Engineer: The target is the ribonuclease P protein component from Actinomycetota: MVFSHGKRCRVGGITVLWAPGHPDEVRVGLVASRRVGKAVVRNRVKRRLRAALMEIDPASGRDYVIVAGRQVAEAPFLTVVGWLRATLGQR

The starting minibinder is: MKQKELIKLFFEFLESKKFIYHFKKEGLSIFELNTDDEEYQEIFEALVYEIENLTKDENPDYINFKIFDKTYKFKFPDELIKFIIKKFKKR

Analyst: All structures and binding outcomes here are computed, not measured.

Engineer: The first mutant is Q3L+Y49E. Binder Gln3 hydrogen-bonds to the backbone of target Lys7 and lies against target Leu17, while Tyr49 has no lasting contact. What happens?

Analyst: The pair is predicted to be tolerated, with no real change, so the starting design remains the incumbent. Leu3 trades the hydrogen bond for packing, and Glu49 pairs with target Arg35. Gains and losses may cancel.

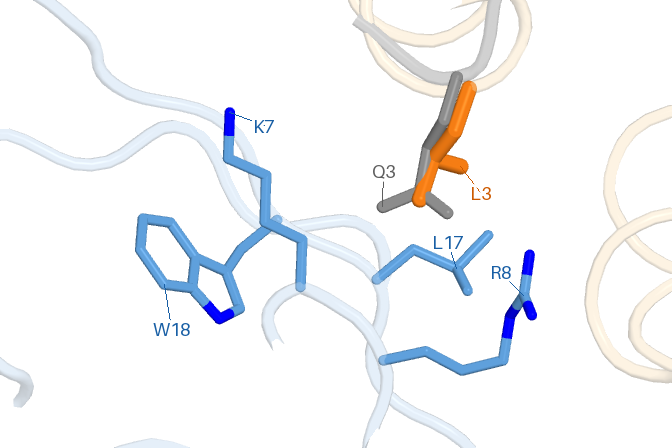
Q3L near target Lys7 and Leu17, with the old side chain gray, the new one orange and target residues blue. Dashes in these pictures mark polar contacts in a single prediction; the text counts only contacts that most of the models share.

Engineer: And Q3V+F31T+E45T? Besides Gln3, this changes binder Phe31, which rests on target Arg27 and pairs backbones with target Val28 and Leu30, and Glu45, which meets target Ser33 and Arg34.

Analyst: It is predicted to be severely damaging. No reliable binding arrangement emerges, so contacts cannot show which edit is responsible.

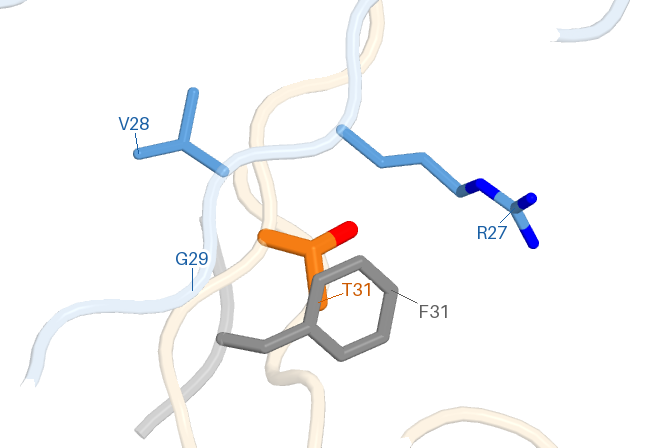
F31T beside target Arg27, Val28 and Gly29.

Engineer: What about G27E+E32D+E45A+E52Y? Along with Glu45, it alters binder Gly27, backbone-bonded to target Val26, and Glu32 and Glu52, salt-bridged to target Arg50 and Arg35 respectively.

Analyst: That combination is predicted to be damaging. Glu27 and Asp32 preserve those bonds, but Ala45 only grazes the target, and Tyr52 turns to target Arg10 and Thr15. Removing acids from beside an arginine-rich loop may be the cost.

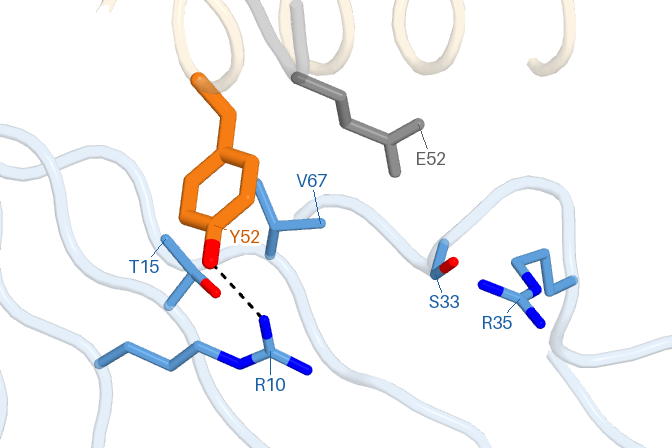
E52Y with target Arg10, Thr15, Arg35 and Val67.

Engineer: Take E15N+F31M+V48T+K56E. Binder Glu15 salt-bridges the target Arg27 that Phe31 leans on, Val48 touches target Val31, and Lys56 makes no regular contact.

Analyst: This mutant is predicted to be advantageous and becomes the incumbent. Asn15 gives up its salt bridge, Met31 and Thr48 keep the old contacts, and Glu56 pairs with target Lys7. Charge reversal plausibly suits this basic target, though no edit is isolated.

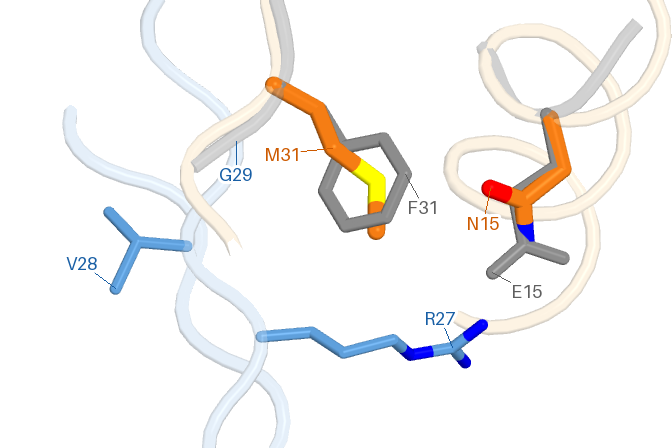
F31M and E15N near target Arg27 and Val28.

Engineer: How does K8D+M31Y+T55S fare? Binder Lys8 has no stable partner, Met31 lies on target Arg27, and Thr55 brushes target Arg8.

Analyst: These edits are predicted to be advantageous, and all carry forward. Tyr31 retains the strand pairing, Ser55 stays marginal, and binder Lys4 engages target Ala19 and Pro20. Tyrosine may cover the arginine well, but Asp8 sits near target Asp63, a like charge, so contacts only partly explain the gain.

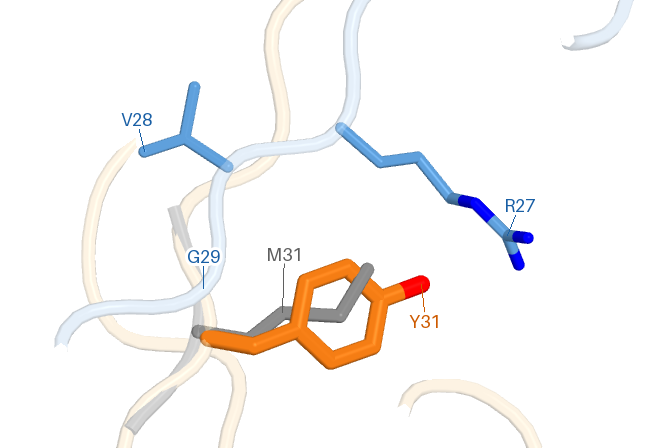
M31Y alongside target Arg27, Val28 and Gly29.

Engineer: Consider F11H+L54W+S55G. Binder Phe11 nestles among target Arg27, Val28, Gly29, Asp63 and Tyr64. Leu54 bonds through its backbone to target Arg8, which Ser55 skims.

Analyst: The set is predicted to be damaging. His11 hydrogen-bonds to the backbone of target Tyr64 but leaves Gly29, Trp54 reaches target Leu17, and Gly55 adds little. A smaller, polar ring probably covers the sheet less well.

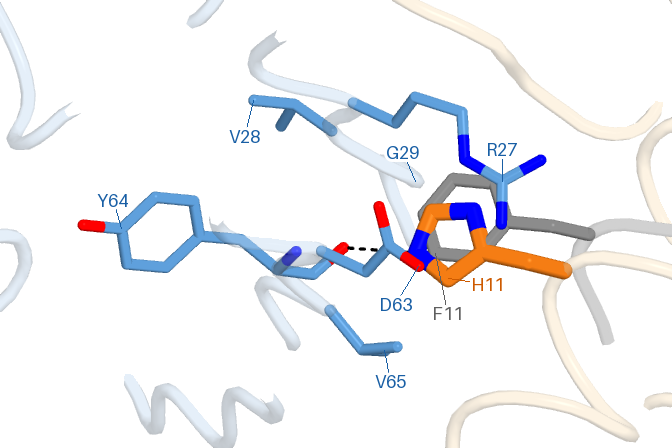
F11H among target Arg27, Gly29, Asp63 and Tyr64.

Engineer: In K25L+E45L, binder Lys25 starts with a salt bridge to target Asp57 and a hydrogen bond to the backbone of target Ile56. Glu45 makes both kinds of bond with target Arg34. The outcome?

Analyst: Together they are predicted to be damaging. Leu25 scarcely reaches target Met54, and Leu45 merely rests on Arg34. Leucine cannot supply those polar bonds, which likely explains the loss.

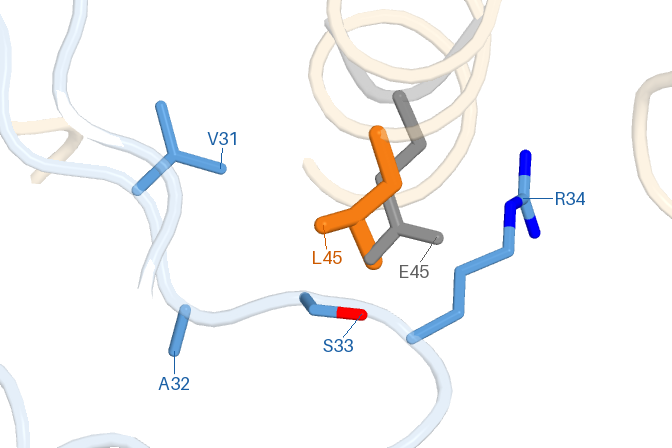
E45L next to target Ser33 and Arg34.

Engineer: What of K25E+L28W+E32Q+E52D? Binder Lys25 pairs with target Asp57, Leu28 touches target Val26, Glu32 pairs with target Arg50, and Glu52 reaches target Arg8, Arg35 and Val67.

Analyst: This is predicted to be strongly damaging. Trp28 packs widely, including on target Leu53 and Pro58, yet the salt bridges at binder positions 25, 32 and 52 vanish, as does Gly27's backbone bond. Extra packing apparently cannot compensate.

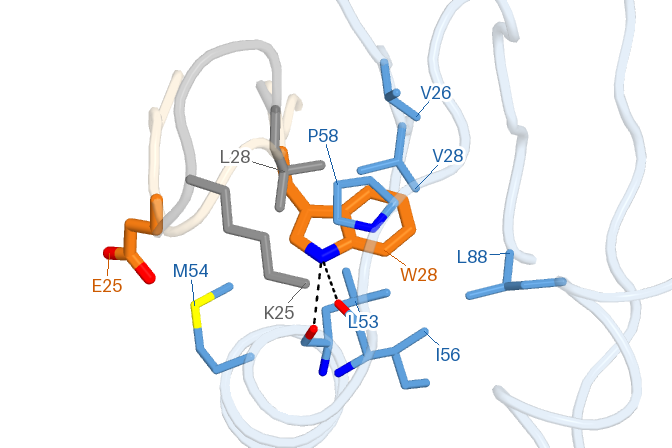
L28W and K25E with target Val26, Leu53, Met54 and Pro58.

Engineer: Then I7V+K24Y? Binder Ile7 sits against target Leu17, Trp18, Ala19 and Val65, while Lys24 has no consistent contact.

Analyst: Though the edits look modest, they are predicted to be very damaging. Val7 loses target Val65, Tyr24 finds no partner, and binder Glu45 loses its salt bridge. Valine may underfill the site, but an indirect effect of Tyr24 remains possible.

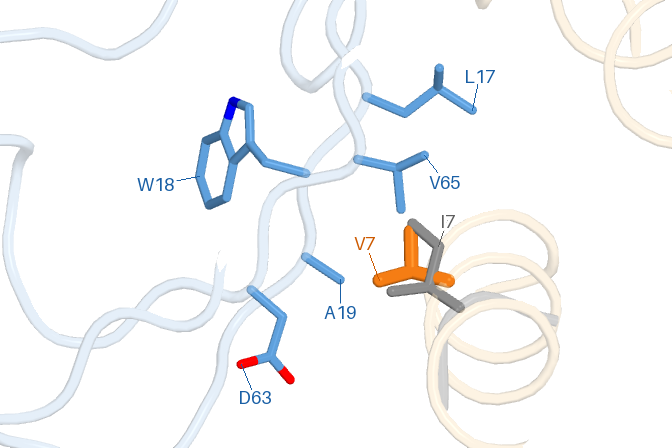
I7V against target Leu17, Trp18, Ala19 and Val65.

Engineer: How about L28Y+I51Y+E56G? Binder Leu28 contacts target Val26, Ile51 contacts target Leu17, and Glu56 holds target Gly6 and Lys7.

Analyst: The mutant is predicted to be heavily damaging. Tyr28 adds target Pro58 and Tyr51 adds target Arg8, while Gly56 lets go of Lys7. As with tryptophan, a big ring at position 28 may disturb the fit, though the other edits could be responsible.

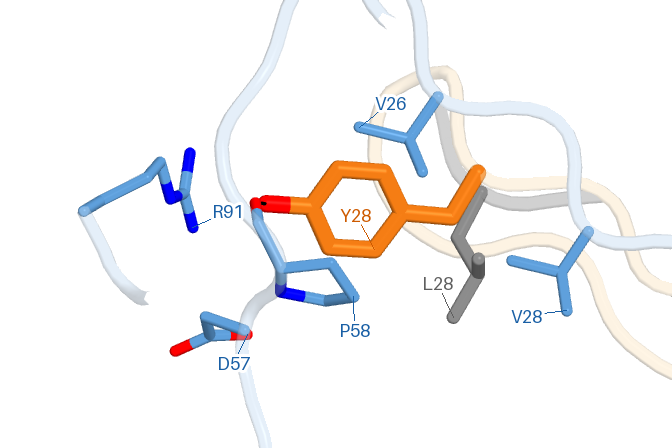
L28Y near target Val26, Val28 and Pro58.

Engineer: Now F23P+F44Q. Binder Phe23 hardly reaches target Met54, and Phe44 lies on target Val31.

Analyst: The pair is predicted to be advantageous, giving a new incumbent. Pro23 settles on Met54, Gln44 keeps Val31, and binder Glu38 and Gln41 engage target Arg34, although Glu52 loses its salt bridge. Proline may steady the loop, and glutamine may suit the polar surroundings.

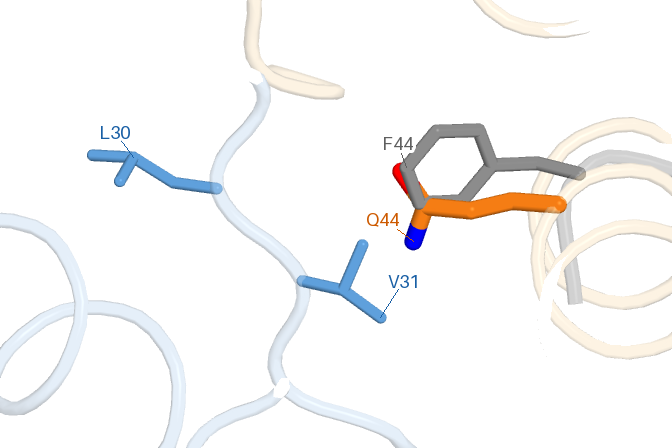
F44Q beside target Leu30 and Val31.

Engineer: What follows from F11Y+Y21W+K25R+S29E? Binder Phe11 covers the target's sheet, Tyr21 leans on target Arg50, Lys25 holds target Met54, Ile56 and Asp57, and Ser29 pairs backbones with target Val26 and Val28.

Analyst: It is predicted to be severely damaging. The binder shifts, and Tyr11 and Trp21 lose steady contact, although Arg25 keeps Asp57 and Glu29 keeps the pairing. Perhaps the enlarged rings no longer fit.

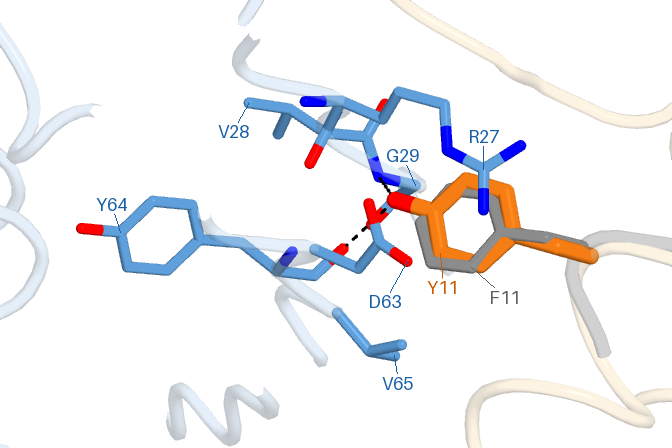
F11Y with target Arg27, Gly29, Asp63 and Tyr64.

Engineer: And E38Q+T48E? Binder Glu38 salt-bridges target Arg34, and Thr48 touches target Val31 and Val67.

Analyst: Those edits are predicted to be highly damaging. Gln38 all but leaves Arg34, while Glu48 keeps both valines and pairs with target Arg35. The new bridge may not repay losing the old one and placing a charge against hydrophobic residues.

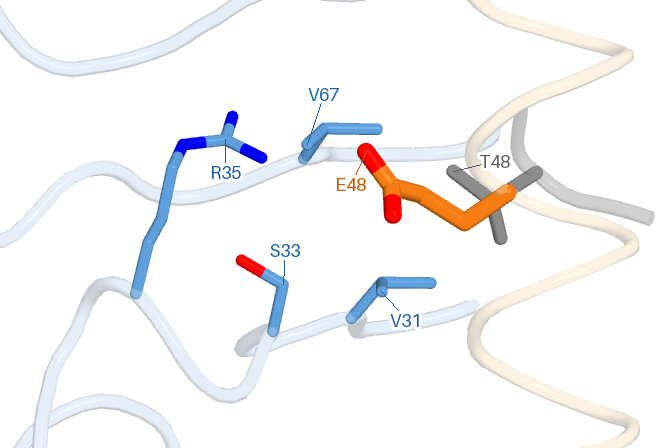
T48E among target Val31, Arg35 and Val67.

Engineer: Take I7K+D8H+F11R+E56Y. Binder Ile7 and Phe11 lie on the target's sheet, Asp8 is near target Asp63, and Glu56 now has no firm contact.

Analyst: This one is predicted to be strongly damaging. The binder moves, Lys7 and His8 find no steady partners, and Arg11 and Tyr56 only graze the target. Long, positive side chains probably cannot replace a hydrophobic helix face, especially near target Arg27.

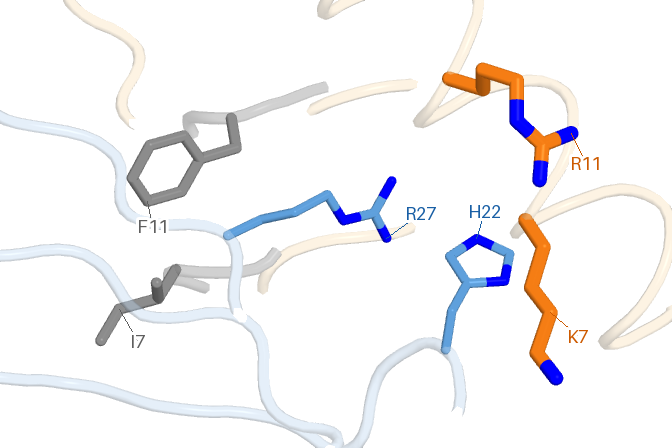
F11R and I7K with target His22 and Arg27, the old binder laid onto the new pose.

Engineer: What about I7M+L33M? Binder Ile7 touches target Trp18, Ala19 and Val65, and Leu33's backbone bonds to target Lys46.

Analyst: The pair is predicted to be damaging. Met33 keeps that bond and Met7 extends to target Asp63 and Tyr64, but binder Lys4, Phe10 and Phe11 each lose some packing. The longer side chain may unsettle its helix neighbors.

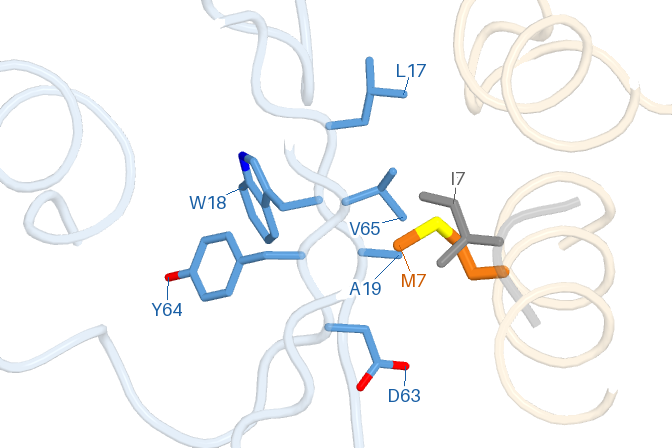
I7M near target Trp18, Ala19, Tyr64 and Val65.

Engineer: And I7W+F11L+Y21E+K25Q? Binder Ile7 and Phe11 cover the target's sheet, Tyr21 meets target Arg50, and Lys25 pairs with target Asp57.

Analyst: It is predicted to be very damaging. The binder is displaced: Trp7 leaves target Trp18 and Ala19, Leu11 keeps only target Arg27, Glu21 disengages, and Gln25 retains just target Met54. Hydrophobicity without the matching shape seems insufficient.

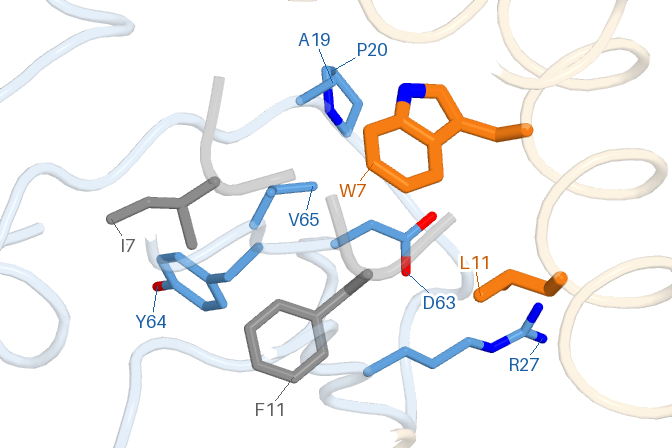
I7W and F11L with target Ala19, Arg27 and Val65, the old binder laid onto the new pose.

Engineer: Which design is best overall?

Analyst: The one combining E15N+F31Y+V48T+K56E+K8D+T55S+F23P+F44Q, predicted to bind far better than the start, with a confidently modelled interface: MKQKELIDLFFEFLNSKKFIYHPKKEGLSIYELNTDDEEYQEIQEALTYEIENLSEDENPDYINFKIFDKTYKFKFPDELIKFIIKKFKKR

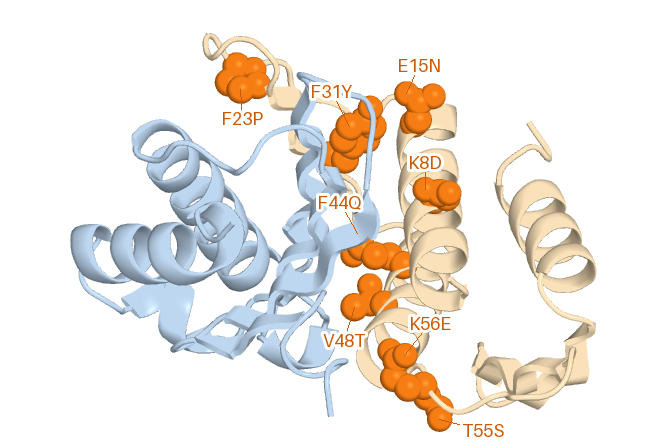
The final complex, with the target pale blue, the binder pale orange and side chains that differ from the start as orange spheres.

Engineer: What does this target want from a binder?

Analyst: The predictions favor a hydrophobic helix face of binder Ile7, Phe10 and Phe11 on the target's sheet around Gly29 and Val65. Binder residues 27 to 31 pair backbones with target Val26, Val28 and Leu30, with leucine at 28 and methionine or tyrosine fitting at 31. Complementary charges surround this core: binder Lys25 for target Asp57, Glu32 for target Arg50, and Glu38, Glu42 and Glu45 for target Arg34. A small, uncharged residue at binder position 48 suits target Val31 and Val67, and Pro23 fits against target Met54.

The predictions disfavor resizing or charging binder positions 7 and 11, large rings at 28, and removing the charges at 25, 32, 38 or 45. Every mutant combines edits, so these preferences are inferences, and added contacts alone do not ensure better predicted binding.